# Side-chain requirements of a minibinder against ribosomal protein bS6

The surface covered by the binder lay on the β-sheet of the small ribosomal subunit protein bS6 and extended onto adjoining loops. It combined nonpolar and aromatic side chains with both acidic and basic ones.

Target sequence: MRQYELMIILDPSQDERTVAPSLDKFLEVVRKDKGDVVKVDVWGKRRLAYPINKKEEGIYAVIDLKCESATVLELDRVLNLNDGVLRTKVLRLDK

Starting binder, a helical design of 76 residues: SSRREIVLEAMKRAAKIAEENPEEAEKIVEEAFKYADKPLRKKLMPILMALEDAPYSPRLKDILLKTIDEVIKELN

The target's strands presented M7, I9, W43, Y60, V62 and L91, together with the charged E5, D41, R87 and K89, while a loop supplied A49 and Y50. Binder helix 3 made most of the initial contacts, flanked by helices 2 and 4. Each design introduced one binder mutation into the incumbent, the best design up to that point, and was compared with it. All structures and outcomes described here were computed, and none was tested by experiment.

## 1. R59→L

Predicted binding was essentially unchanged by R59→L. In helix 4, the arginine had formed a salt bridge with target E56, hydrogen-bonded to the backbone of target L48 and rested against target A49, but it also lay near the like-charged target R47. Leucine only grazed A49. Relief of repulsion may have offset the lost attractions. The starting design remained the incumbent.

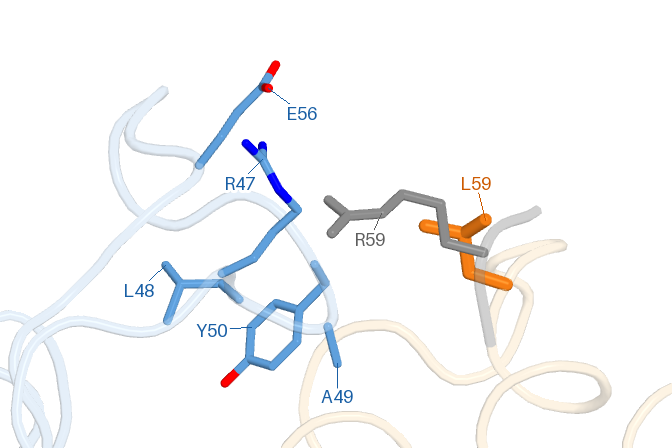
R59→L beside target R47, L48, A49 and E56, with the old side chain in gray, the new one in orange and target residues in blue. Dashes in these pictures mark polar contacts in a single prediction; the text goes by what most predictions agree on, which may be fewer bonds.

## 2. R41→M

R41→M, in helix 3, was predicted to be severely damaging and was discarded. The arginine had paired with target E5 and lain against target L91 and L93. With methionine, the binder could not be placed reliably. Methionine offers a long nonpolar chain but no charge, which suggested that the salt bridge mattered.

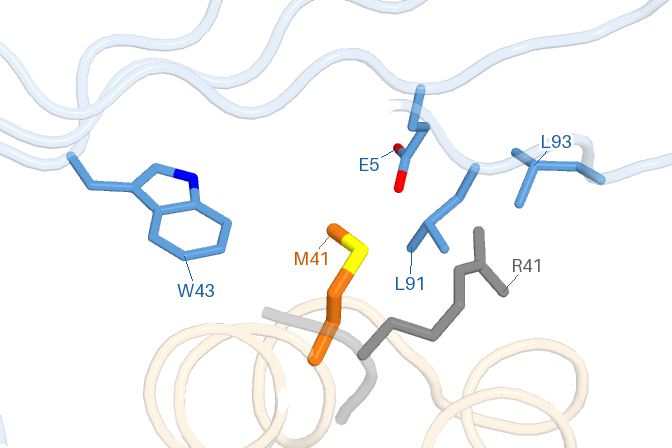
R41→M with target E5, W43, L91 and L93.

## 3. R59→Q

The R59→Q mutation was predicted to be tolerated, without displacing the incumbent. Glutamine is capable of hydrogen bonding, yet it made no lasting contact with the target. The arginine's interactions therefore appeared to bring little net benefit.

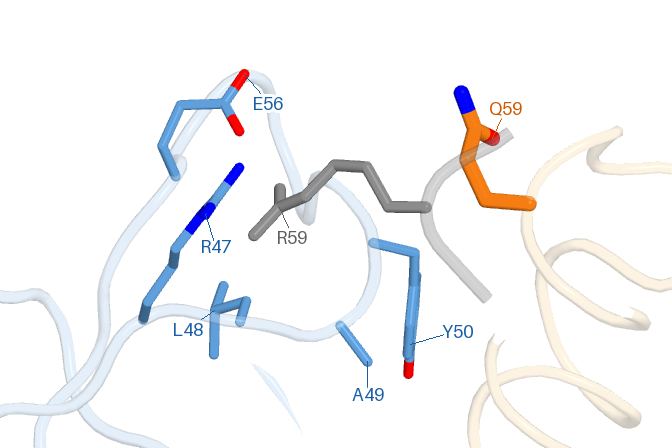
R59→Q near target R47, L48, A49 and E56.

## 4. A50→L

A50→L, in helix 3, left predicted binding about the same and was not retained. Both side chains leaned on target Y50. The binder shifted, bringing its E26 and E30 against target K89 and L91, respectively, while binder K38 left target D64 and replaced binder K42 as the partner of target D41. The added bulk seemed merely to exchange one set of contacts for another.

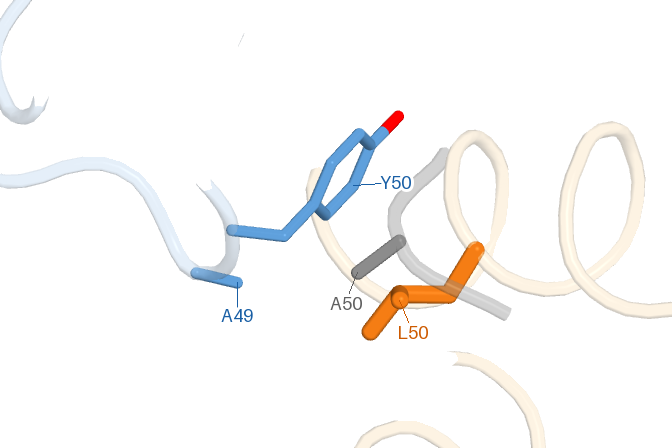
A50→L beside target A49 and Y50.

## 5. R59→D

Charge reversal by R59→D was computed to be neutral, and the incumbent stood. Aspartate found no stable partner. In a shifted pose, helix 2 gained contacts with target K89 and L91, whereas binder P46 lost those with target M7 and Y60, changes that may have balanced out.

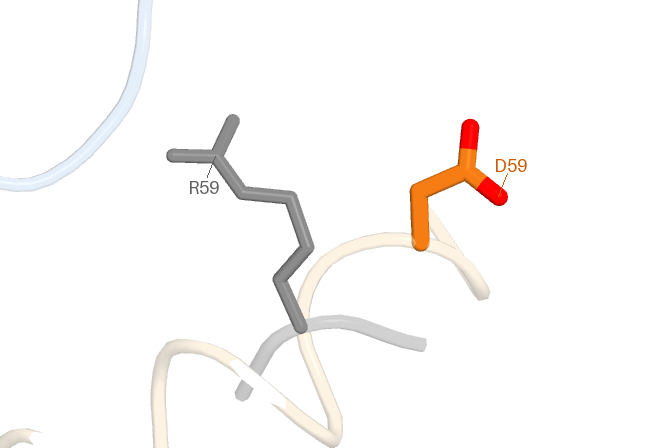
R59→D, with the old binder superimposed on the new pose and no target residue near enough to be drawn.

## 6. F33→W

The design carrying F33→W, in helix 2, was predicted to bind more tightly and became the incumbent. Phenylalanine had reached only target L91. Tryptophan also met target M7 and W43 and hydrogen-bonded to target E5, as suits a broad ring bearing an NH donor. The pose moved too: binder E26 and E30 formed salt bridges with target K89, and binder K38 drew away from target K39 and D64. The gain could have come from the ring, the repositioning or both.

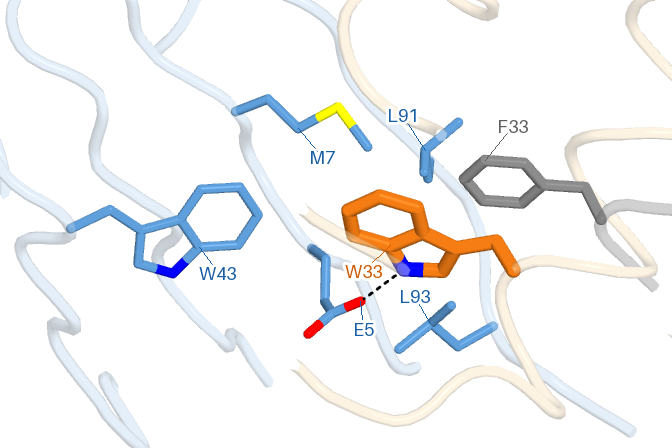
F33→W among target E5, M7, W43 and L91.

## 7. M49→A

Predicted binding was sharply reduced by M49→A, which was rejected. From helix 3, methionine had contacted target M7, I9, R87 and K89, with a backbone hydrogen bond to target Y50. The alanine design yielded no dependable model of the complex, probably because a methyl group could not fill this site.

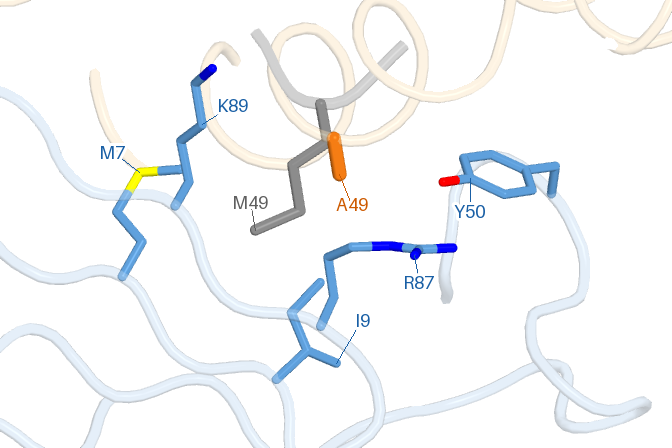
M49→A with target M7, I9, Y50, R87 and K89.

## 8. W33→A

Truncation by W33→A was predicted to be tolerated, although the incumbent kept its tryptophan. Alanine preserved the contact with target L91 but gave up those with target E5, M7 and W43, and binder K38 returned from target D41 to D64. The contacts did not explain why so much could be removed at so little cost.

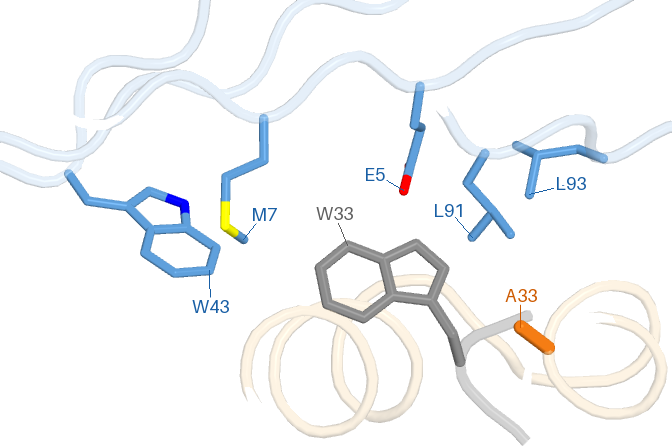
W33→A facing target E5, M7, W43 and L91.

## 9. K34→E

K34→E, in helix 2, was computed to be strongly unfavorable and was dropped. Lysine had rested on target L93, whereas glutamate only brushed target L93 and D94. Beyond the lost packing, a negative charge may have been repelled by D94 and the nearby C-terminus of the target.

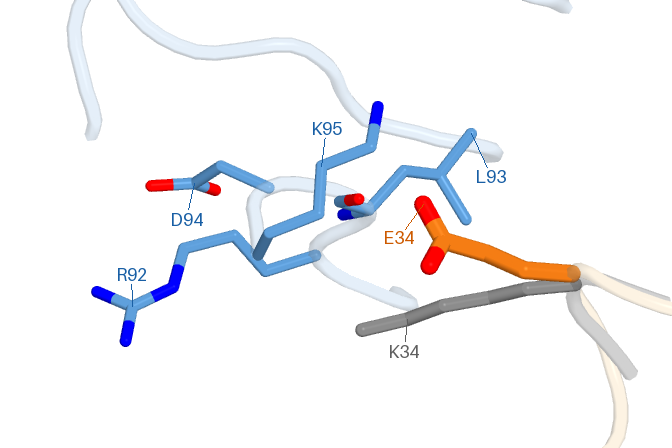
K34→E alongside target R92, L93, D94 and K95.

## 10. R59→E

With R59→E, predicted binding was effectively unchanged, as was the incumbent. By this stage the arginine had no persistent contact with the target, and glutamate made none either, consistent with a position peripheral to the interface.

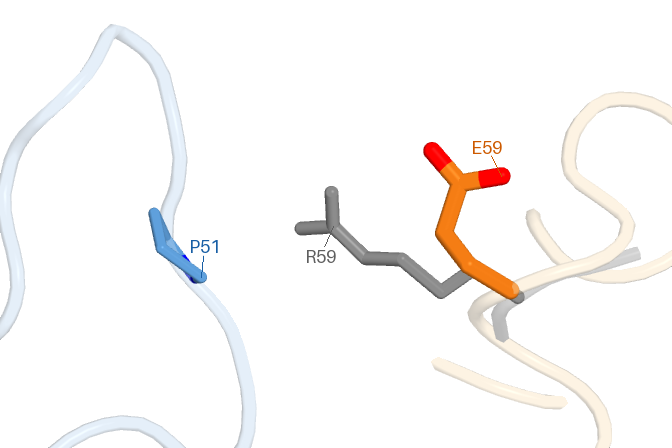
R59→E near target P51.

## 11. P46→M

The P46→M design was predicted to bind far more weakly and was set aside. Proline, in helix 3, had only skimmed target A49 and Y50. Methionine engaged both, along with target L48 and Y60, but the backbone hydrogen bond from binder M49 to target Y50 disappeared, as did packing by binder K34 and K42. The larger residue may have crowded the loop and disturbed more useful interactions.

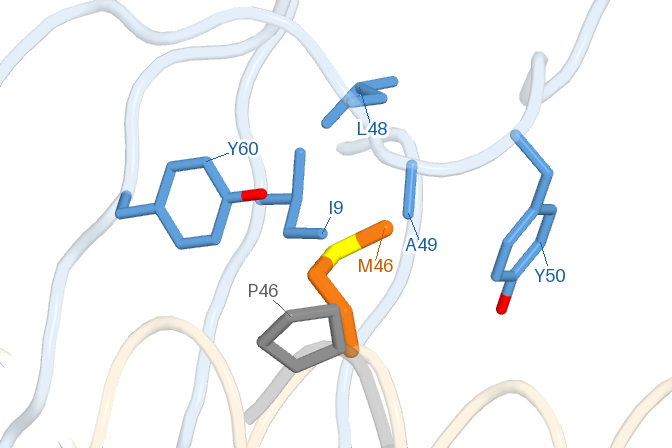
P46→M with target L48, A49, Y50 and Y60.

## 12. M49→F

M49→F improved predicted binding and was carried forward with W33. Phenylalanine kept the methionine's contacts with target M7, I9, R87 and K89 and the backbone bond to target Y50, and it also reached target T88. Binder L48 and A50 gained packing against target M7 and Y50, respectively. Taken with the alanine result, this suggested a site that rewarded nonpolar bulk, perhaps because a rigid ring fitted well among the aliphatic parts of its neighbors.

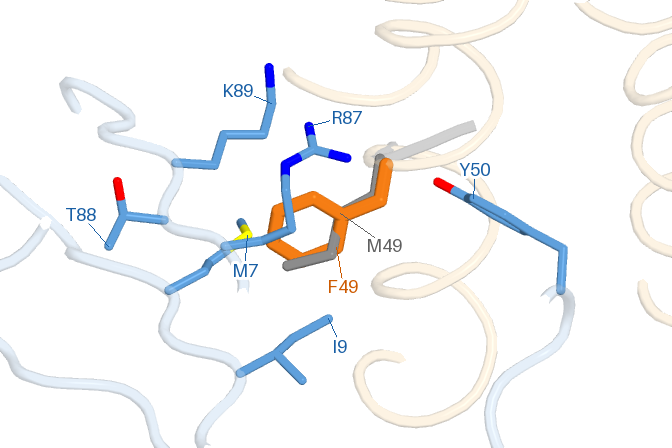
M49→F among target M7, I9, R87, T88 and K89.

## 13. W33→Q

W33→Q was predicted to be highly damaging and was not kept. Tryptophan had covered target M7, W43, V62 and L91 and bonded to target E5; glutamine scarcely reached M7. Since alanine had been tolerated, albeit before M49→F, lost size alone was an unlikely cause. A polar amide left unpaired beside a nonpolar patch offered a more plausible one.

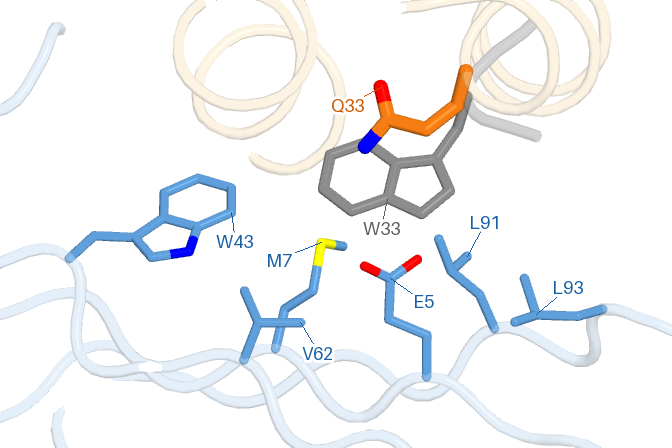
W33→Q with target E5, M7, W43, V62 and L91.

## 14. L48→P

Predicted binding was reduced by L48→P, so leucine stayed. Proline maintained the contacts with target M7 and K89 and added target L91, but binder E30 lost its hold on K89 and L91, and binder W33 parted from target W43. Lacking a backbone NH, proline may have distorted helix 3 and thereby altered the seating of helix 2.

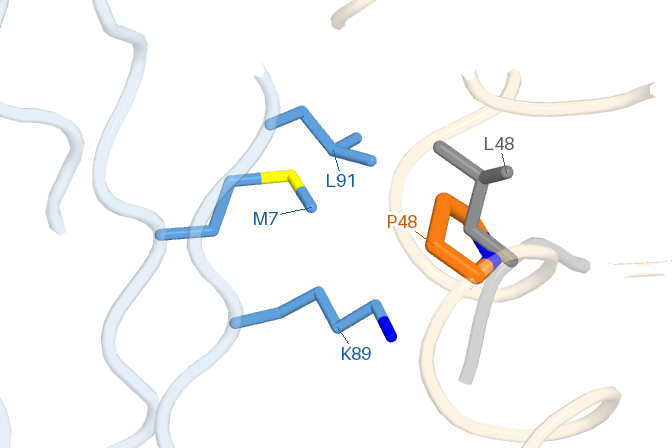
L48→P against target M7, K89 and L91.

## 15. E26→N

E26→N, in helix 2, made no appreciable difference to predicted binding and was not adopted. A salt bridge with target K89 gave way to a marginal contact, while binder E52 came to rest against that lysine. The bridge may have been dispensable because binder E30 also paired with K89.

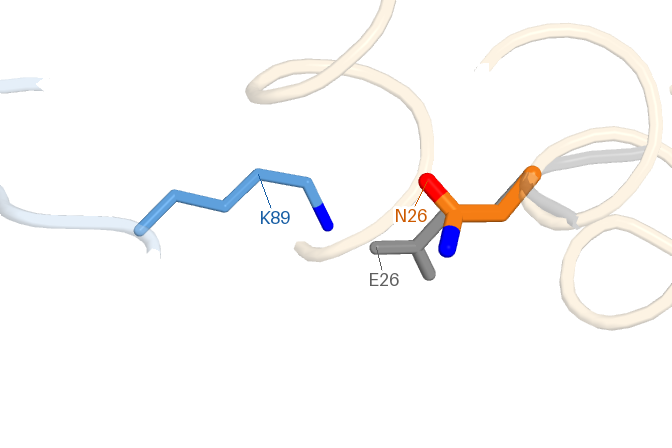
E26→N beside target K89.

## 16. D53→W

The helix 3 mutation D53→W was computed to be unfavorable and was discarded. Aspartate had packed against and hydrogen-bonded to target Y50 while forming a salt bridge with target R87. Tryptophan simply lay against R87, which also lost its bridge to binder E52. Aromatic surface apparently could not replace this polar network.

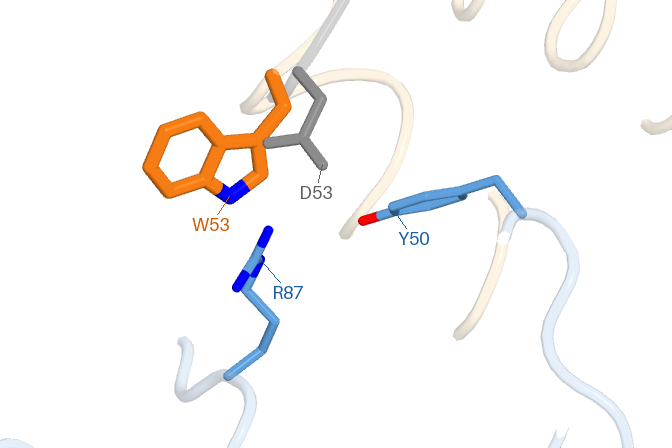
D53→W with target Y50 and R87.

## 17. T67→L

T67→L, in helix 4, was predicted to be advantageous and gave a new incumbent. Threonine had made no sustained contact, whereas the longer, nonpolar leucine reached target A49. Binder I63 lost its own contact with A49, and binder F49 its contact with target M7. Leucine may have covered the loop better, and its greater helix propensity may also have helped.

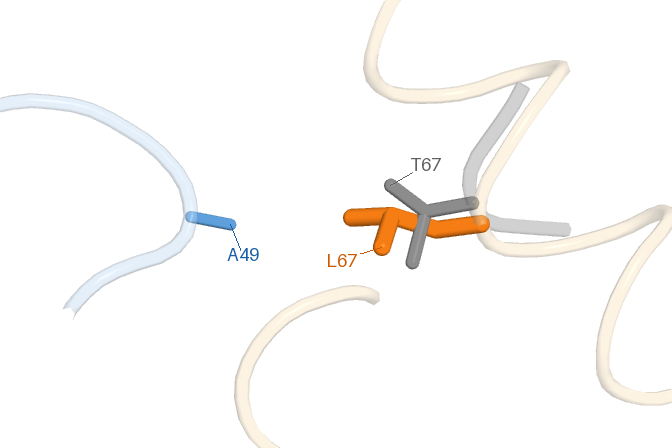
T67→L next to target A49.

## 18. L60→M

The design with L60→M, in helix 4, was predicted to bind more weakly and was rejected. Both side chains sat against target Y50, and binder I63 gained a contact there, so the contacts did not account for the decline. The cost of ordering a more flexible side chain was one possibility.

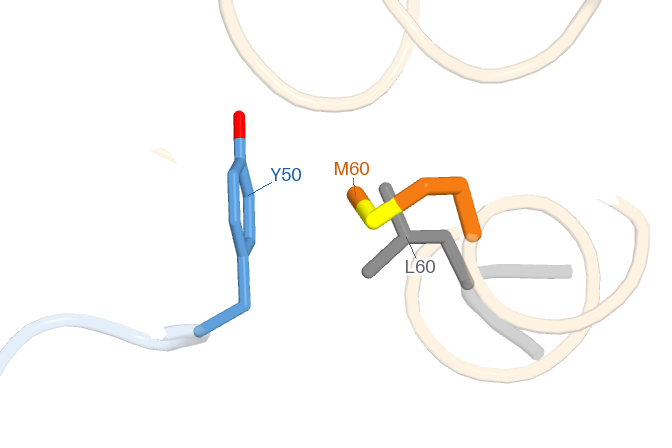
L60→M beside target Y50.

## The resulting design and the preferences of bS6

The best design overall combined F33→W/M49→F/T67→L. Its predicted binding was greatly improved over that of the starting design, and its interface was modelled with confidence.

Final sequence: SSRREIVLEAMKRAAKIAEENPEEAEKIVEEAWKYADKPLRKKLMPILFALEDAPYSPRLKDILLKLIDEVIKELN

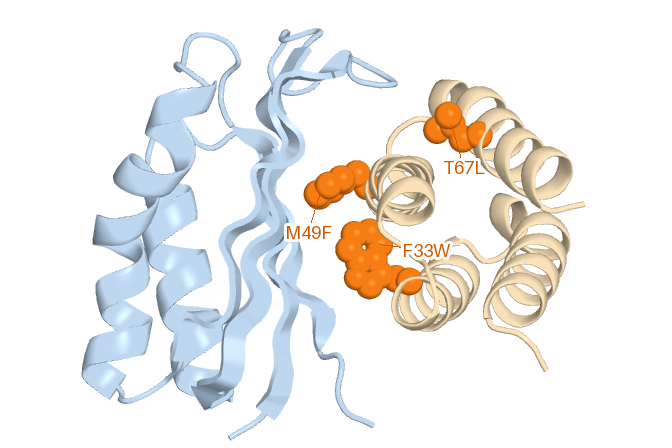
The final complex, with the target in pale blue, the binder in pale orange and the side chains of F33→W/M49→F/T67→L as orange spheres.

The predictions favored a binder that covered the sheet with hydrophobic side chains. Binder position 49 called for a large one, preferably phenylalanine, against target I9 and R87 to K89. Position 33 was well served by tryptophan near target M7, W43 and L91, although alanine was tolerated. At the target's A49–Y50 loop, leucine was preferred at binder positions 60 and 67.

Around this packing, the models favored binder R41 opposite target E5, binder D53 between target Y50 and R87, and binder K34 beside the target's C-terminal tail. Binder positions 26, 50 and 59 accepted the substitutions tried. The changes to avoid, by prediction, were loss of the charge at 41, an acid at 34, truncation at 49, a polar amide at 33, bulky replacements at 46 or 53, proline at 48 and methionine at 60.